The target was the transcription factor Pcc1 from Neocallimastigaceae, possibly just one domain of it.

Target sequence: MFEHQLSIKIPFPEKKYAEIAARTLNVDNELKQDIIERTITTDKNVLIINFESSNAKSLRTSTQNIMELLALITKTMGEFNDK

Starting nanobody, numbered sequentially rather than by an antibody scheme: QVQLQESGGGSVQAGGSLTLSCAASGYTGPILAMGWFRQAPGKENEGVAAIYVEADVPTYADSVKGRFTISRDNAKDTVYLRMNSLKPEDTAIYYCASSQLNPRRLSLNLYWGQGTQVTVSS

Folding the sequences together gives this model.
């Protein structure tokens, strides 16, 4: 059904951080289900994000947005947990 | 706008206990994390403890693990830091901080309280 697919796997130092990231990202789900499908799960310390889309531009935009959100989440983790 | 008000600071002898609280108001969106930082005279600001709201997961600096406990009261938007077995090295100004993540705006805002003094004498 969807022609375009992307899988992103991001290892974290500990399982709890991957789970924090997954729960945080899952708060605001994608609303355009007929164009793009997103799943966010964890396996141990690895965050797993899968995208499927019928539209390459939508896939690129959604990927960019989630990477920007991840950068903000990991920045917060660095602010509060390191040092 | 988010405002953070700390309370519970004071002076205690080594081995004593204190509980800090941080009341938050003016939320404009979801909070990613709330936590505590401290700054001793002549030293850099350091993270002490944080709680991630959606996951309800606490984290601690190595120097306070086993002695400090962070908790959150969701009904009152209040975060607590219970400090046990206090040492003179824990003497610092303790700041509450809150990180708000807006997924739709792709923005992060970090808010700080004004600080509360904790003094631990030997």
């Amino acid at each position: 059904m969807f022609e375009h697919q992307l899988s992103i796997k991001i290892p974290f130092p500990e399982k709890k951080y991957a789970e924090i990231a997954a729960r945080t990202l899952n708060v605001d789900n994608e609303l355009k289900q007929d164009i793009i499908e997103r799943t966010i799960t964890t396996d141990k310390n690895v965050l797993i994000i899968n995208f499927e889309s019928s539209n390459a531009k939508s896939l690129r935009t959604s990927t960019q947005n989630i990477m920007e959100l991840l950068a903000l989440i990991t920045k917060t983790m660095g602010e509060f947990n390191d040092k | 706008q988010v405002q953070l008000q700390e309370s519970g600071g004071g002076s205690v002898q080594a081995g004593g206990s204190l509980t800090l609280s941080c009341a938050a108001s003016g939320y404009t969106g979801p909070i990613l994390a709330m936590g505590w930082f401290r700054q001793a005279p002549g030293k850099e600001n350091e993270g002490v403890a944080a709680i991630y709201v959606e996951a309800d997961v606490p984290t601690y600096a190595d120097s306070v693990k086993g002695r400090f406990t962070i908790s959150r009261d969701n009904a009152k938007d209040t975060v607590y830091l219970r400090m046990n077995s206090l040492k003179p090295e824990d003497t610092a100004i303790y700041y509450c901080a809150s990180s708000q993540l807006n997924p739709r705006r792709l923005s992060l805002n970090l808010y700080w309280g004004q600080g509360t003094q904790v003094t631990v004498s030997s």

All structures and binding outcomes here were computed, and none was measured in an assay.

The first candidate made the swaps G35W+S107M+L108A in the starting nanobody, the initial parent. Binder L108 had rested against target L72, while G35 and S107 only grazed target F80 and L72, respectively. Predicted binding was sharply reduced, and no reliable complex emerged. Crowding by tryptophan or loss of the leucine contact could have been responsible.

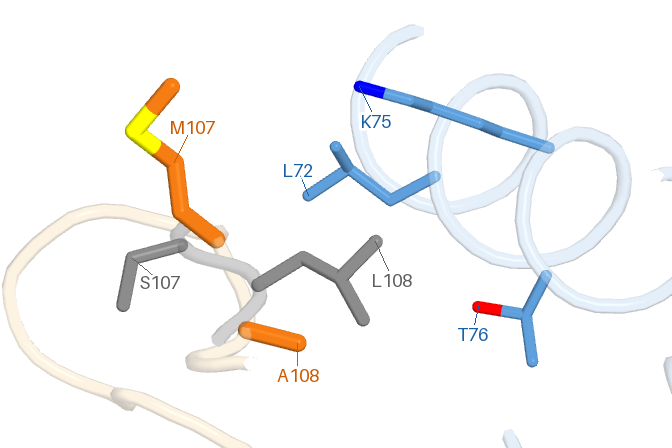
L108A and S107M, overlaid on the parent's pose near target L72, K75 and T76, with old side chains gray, new ones orange and target residues blue. Only one of the repeated predictions is pictured each time, with dashes for its possible hydrogen bonds; the discussion ignores those that don't recur across predictions.

Next came A55L+S98N+S99P. In CDR2, A55 had sat against target I20 and R23. In CDR3, S98 had brushed target F80, and S99 had contacted F80 and hydrogen-bonded to target T76. The calculation strongly disfavored the set and left its placement uncertain. Proline cannot donate serine's hydrogen bond and restricts the backbone, though the other swaps may also have mattered.

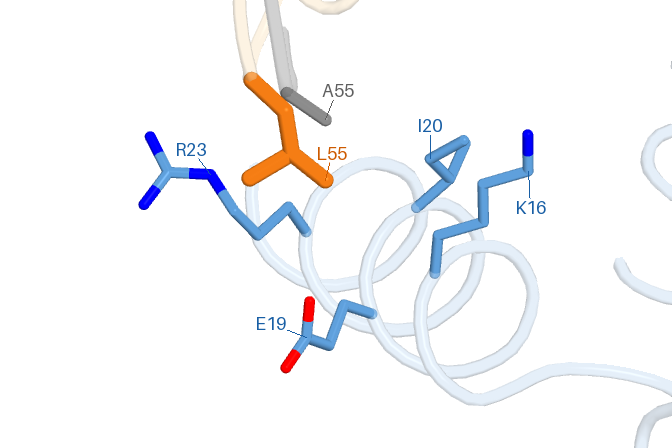
A55L beside target K16, E19, I20 and R23.

A33F+Y52R replaced a CDR1 alanine touching target F80 and a CDR2 tyrosine lying on target I20 and M77. The predicted effect was strongly negative, with no dependable binding mode. Plausibly, the phenylalanine lacked room or the charged arginine suited a hydrophobic patch poorly.

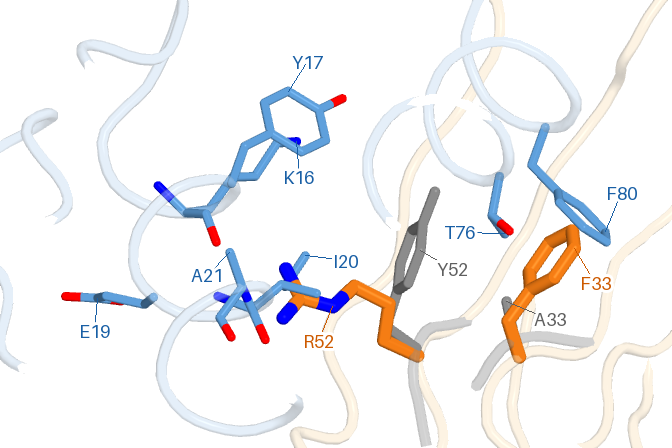
Y52R and A33F overlaid on the parent's pose, with target residues including I20, T76 and F80.

In Y52F+V57H+L101Y, the original tyrosine had touched target I20 and M77, the valine K16 and I20, and the leucine L72 and I73. This combination was expected to hurt, and it could not be placed with confidence. Two aliphatic contacts had become more polar rings, so the result said little about the conservative Y52F alone.

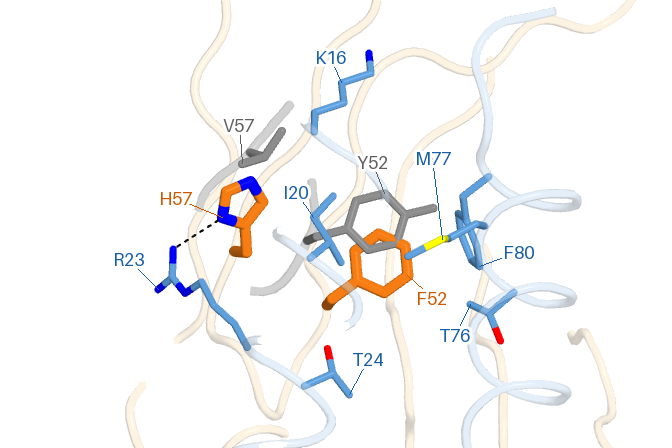
Y52F and V57H near target K16, I20, M77 and F80.

Y52R+A97V+S98R again altered the tyrosine on target I20 and M77, along with A97, which met target F80, and S98, which skimmed it. Predicted binding fell steeply, and the complex was poorly defined. Extra bulk and charge around hydrophobic target residues were possible causes.

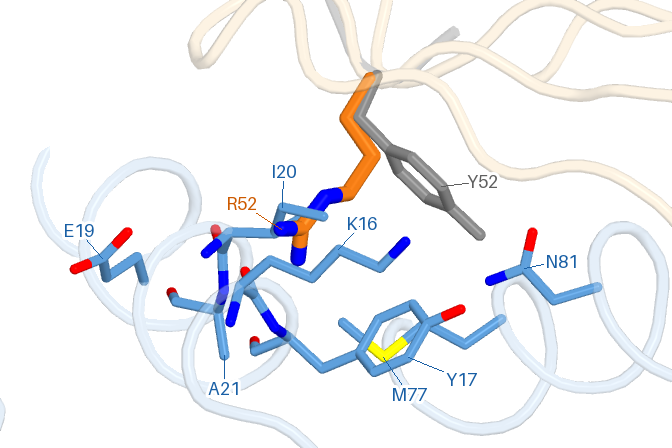
Y52R overlaid on the parent's pose near target Y17, I20 and M77.

M34E+V57I+S99K touched all three CDRs. M34 had been marginally in contact with target F80, V57 had leaned on target K16 and I20, and S99 had met F80 and hydrogen-bonded to target T76. Predicted binding was improved, and this became the parent. K99 lay along T76 and formed a salt bridge with target E79, I57 contacted target E19 and I20, and E34 stayed peripheral. The charge pair and the larger aliphatic group may have outweighed lost contacts, including binder L101 with target I73 and binder L110 with F80, but no swap was tested alone.

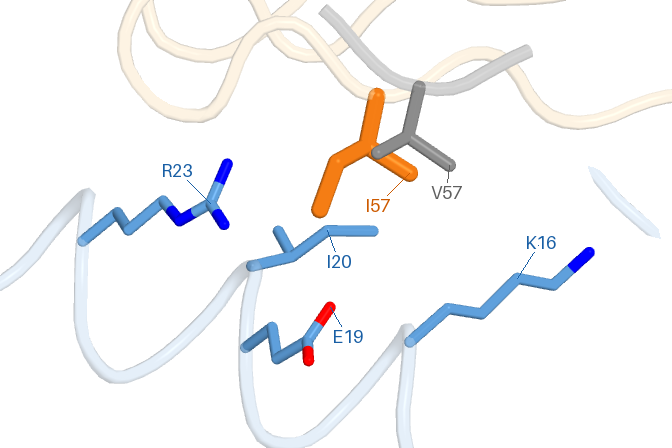
V57I beside target K16, E19, I20 and R23.

L32M+Y52I+P58L followed. Binder L32 had nestled against target T24, I73 and T76, Y52 had covered target I20, T76 and M77, and P58 had just reached target K16. The calculation heavily disfavored this candidate and gave no trustworthy arrangement. All the replacements were hydrophobic, suggesting that shape mattered as well.

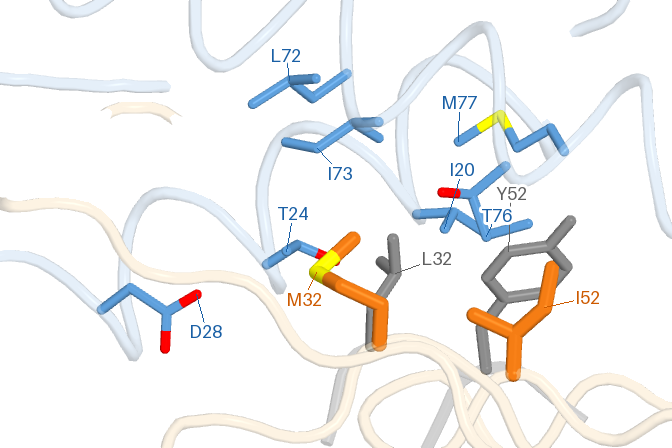
L32M and Y52I near target I20, T24, I73, T76 and M77.

L101V shortened a CDR3 leucine that, in this parent, rested on target L69. It was expected to hurt badly. The valine only grazed target L69 and L72, and binder L106 lost contact with target N65. Leucine's extra reach was probably needed to meet this hydrophobic surface.

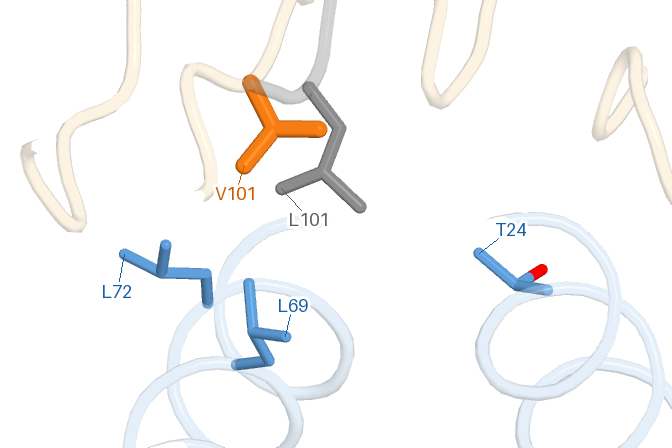
L101V with target T24, L69 and L72.

A33P changed an alanine now in only light contact with target T76 and F80. Predicted binding was greatly reduced, and no convincing complex formed. Such faint contacts hardly explained the loss, but proline may have distorted the backbone at the end of CDR1.

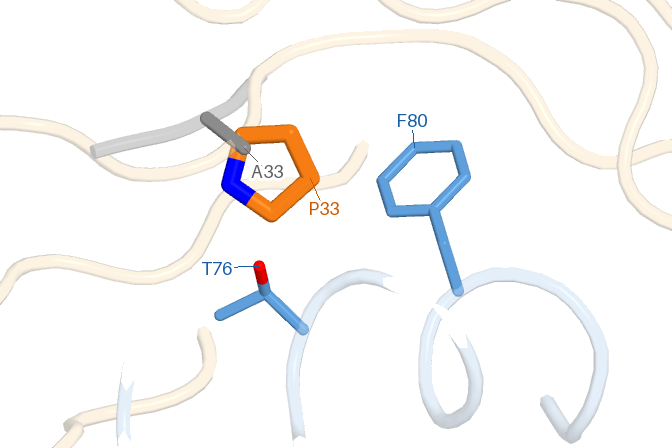
A33P near target T76 and F80.

P58L was then tried alone, at the proline skimming target K16. Predicted binding was essentially unchanged, so the parent was kept. L58 made no lasting target contact, while binder T59 gained K16 and binder P103 lost target L69. The position seemed tolerant, which pointed to L32M or Y52I as the likelier trouble in the earlier triple swap.

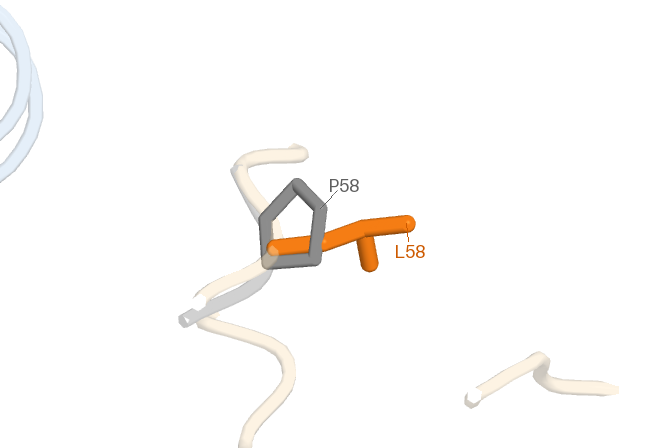
P58L, with no target residue near enough to draw.

Y52S+S107A+L108I changed the tyrosine spanning target I20, T76 and M77, a serine brushing target L72, and a leucine resting on L72. The predicted effect was large and negative, and the binding mode was unresolved. Trading a broad ring for a small polar group was a plausible cause, though it was not isolated.

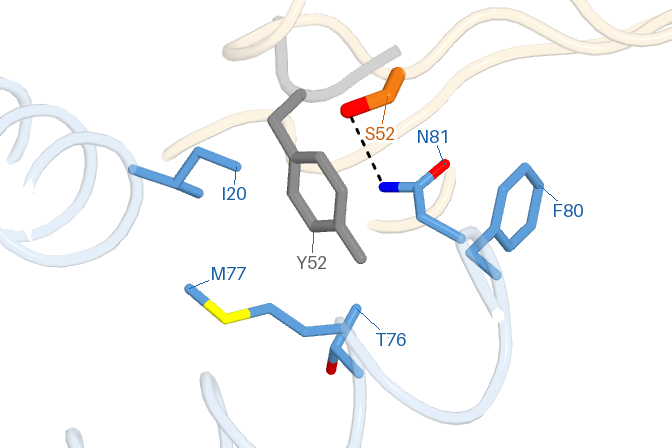
Y52S near target I20, T76, M77, F80 and N81.

P30R replaced a CDR1 proline that had no consistent contact with the target. The calculation strongly favored it, making it the new parent. R30 formed a salt bridge with target D28 and a hydrogen bond to the backbone of target T24. Binder T59 and L106 gained target K16 and L72, respectively, while binder L32 lost T24, I73 and T76. The long, positive side chain probably helped by reaching an acidic loop residue that proline could not engage.

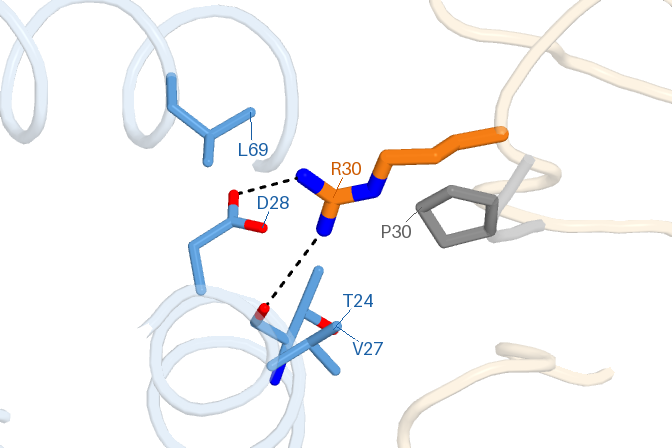
P30R with target T24, V27, D28 and L69.

A50L+E54W+T59V reworked CDR2. A50 had touched target F80, E54 had touched target V27, and T59 had met target K16 and Y17 while hydrogen-bonding to target N81. Predicted binding dropped substantially. L50 and W54 kept the same partners, and V59 contacted Y17 and F80 but could not make the hydrogen bond. Binder A33, A97 and K99 all lost F80, although binder L32 and Y52 gained contacts. The added bulk may have pushed F80 out of its snug seat.

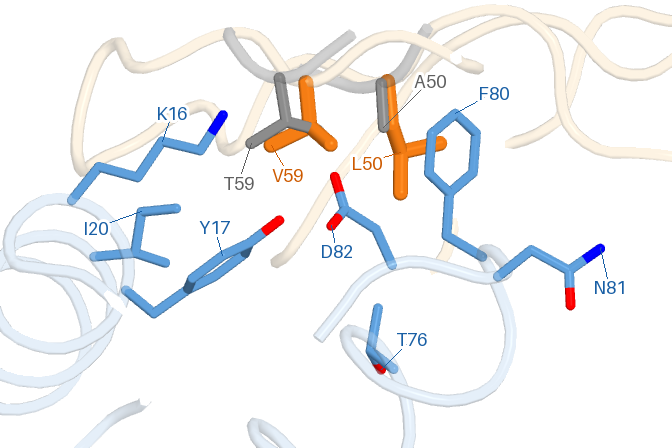
T59V and A50L near target K16, Y17, F80 and N81.

E34W+A55W+L110H altered a glutamate grazing target F80, an alanine against target I20 and R23 whose backbone hydrogen-bonded to R23, and a leucine with no stable contact. The set was expected to hurt considerably and could not be positioned reliably. Tryptophan may have been too large for the close approach at binder position 55, among other possibilities.

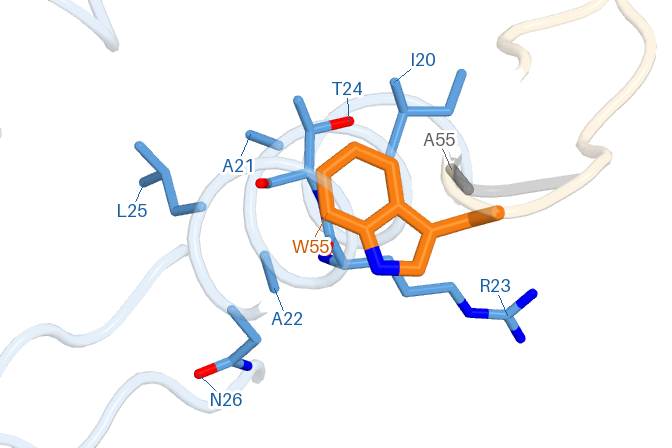
A55W overlaid on the parent's pose near target I20, R23 and T24.

Q100E+N109P changed two CDR3 residues, neither in regular contact with the target. The predicted effect was positive, and this candidate took over as parent. E100 only brushed target L72, and P109 stayed clear. Binder L32 settled against target L72, I73 and T76, and a like-charge approach between binder K65 and target K16 disappeared. Meanwhile, binder R30 lost its hydrogen bond to target T24, and binder K99 lost target F80. The benefit was probably indirect, perhaps through loop shape, and could not be assigned to either swap.

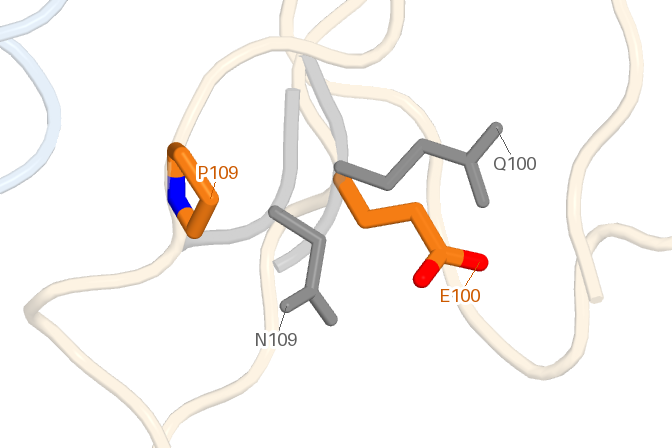
Q100E and N109P, with no target residue close enough to show.

In A33V+Y52W+L106P, the alanine had contacted target F80, the tyrosine target I20 and M77, and the leucine target E68 and L72. The calculation was about neutral, and the parent stayed. V33 kept F80, W52 added target T76, and P106 only skimmed target L72 and K75. Binder R30 regained its hydrogen bond, but binder K99 lost its salt bridge to target E79. Gains and losses may have cancelled, with position 52 apparently able to hold a larger aromatic.

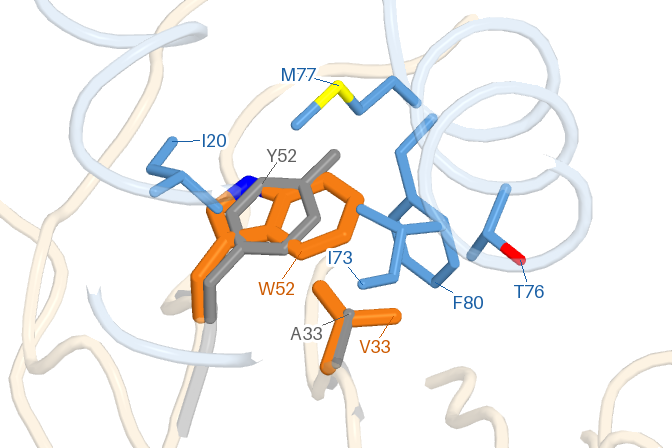
Y52W and A33V near target I20, T76, M77 and F80.

A55G+T59V+S98D changed the alanine against target I20 and R23, the threonine on target K16 and Y17, and the serine grazing target F80. Predicted binding was reduced. G55 kept just a faint contact with R23, without the backbone hydrogen bond, V59 retained only Y17, and D98 remained marginal. Binder E54 gained target R23 and T24, but binder I57 lost R23 and binder A97 lost F80. A looser CDR2 fit was one possible explanation.

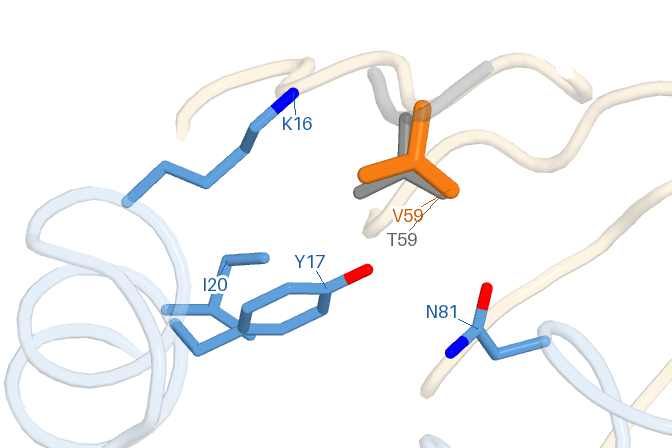
T59V beside target K16, Y17, I20 and N81.

S107G removed a side chain that lightly touched target K75. Predicted binding was about the same, and the swap was not kept. G107 had no persistent contact, while binder P103 picked up target E68 and L69 and binder L106 picked up target A71. The serine apparently contributed little.

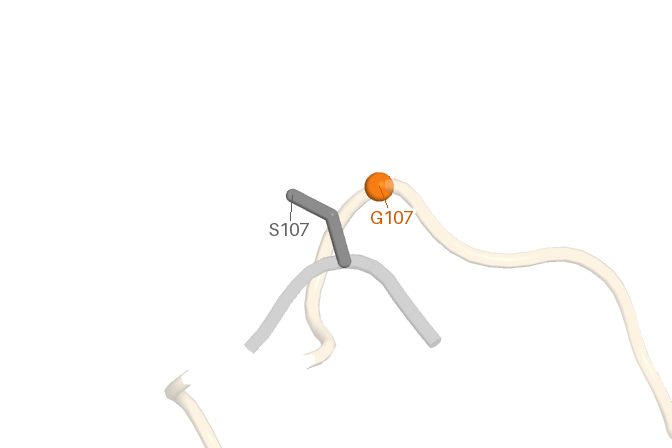
S107G, with no target residue within drawing distance.

A55D put an acid in place of the alanine that sat on target I20 and R23 and hydrogen-bonded to R23 through its backbone. The calculation strongly disfavored it and found no credible complex. A nearby arginine might seem to invite aspartate, but the carboxylate probably sat too close to hydrophobic I20, and perhaps to acidic target E19.

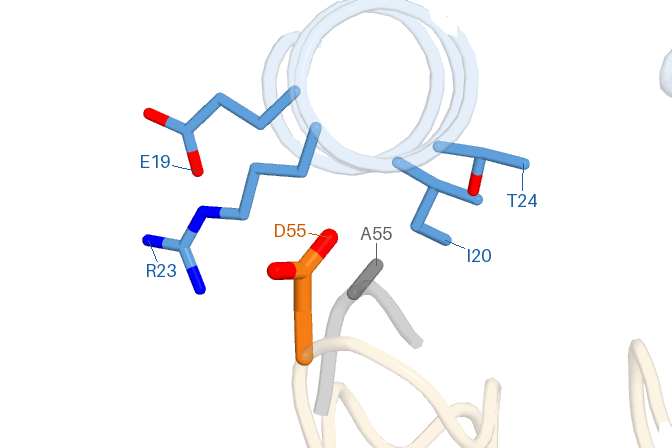
A55D overlaid on the parent's pose near target E19, I20, R23 and T24.

The best design overall was the last parent, carrying P30R+M34E+V57I+S99K+Q100E+N109P. Its predicted binding was greatly improved over the start, and its interface was modelled with confidence.

Final sequence: QVQLQESGGGSVQAGGSLTLSCAASGYTGRILAEGWFRQAPGKENEGVAAIYVEADIPTYADSVKGRFTISRDNAKDTVYLRMNSLKPEDTAIYYCASKELNPRRLSLPLYWGQGTQVTVSS

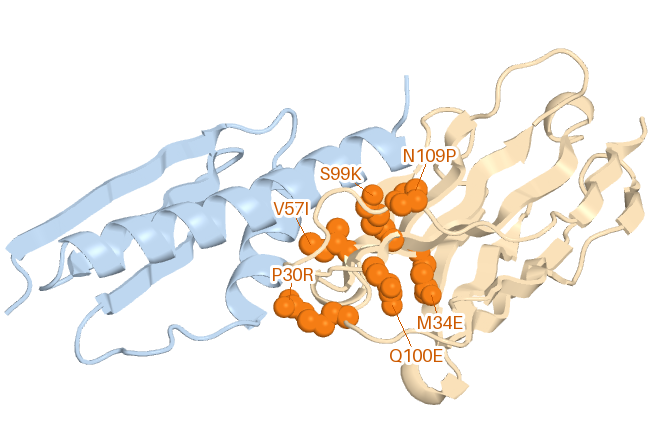
The final complex, with the target pale blue, the binder pale orange and side chains that differ from the start as orange spheres.

Against Pcc1, the predictions favored a close hydrophobic fit on the helices, flanked by charge pairs. Target F80 was held by small binder residues A33, A50 and A97, together with framework F37 and CDR3 L110. Target I20 and M77 suited a large aromatic at binder position 52, with alanine at 55 and isoleucine at 57 also covering I20, and T59 meeting target K16 and Y17. Binder leucines 32, 101 and 106 covered the patch around target L69, L72 and I73. Arginine at binder position 30 paired with target D28 and gave the clearest single gain. Lysine at 99 paired with target E79 despite lying near target K75, though it was favored only as part of a set.

The clearest things to avoid, by these predictions, were valine at binder position 101, proline at 33 and aspartate at 55. Non-aromatic residues at 52, other replacements at 55 and large side chains around target F80 were also disfavored, but only in combinations. Binder positions 58 and 107 tolerated the single swaps tried there, with no expected gain.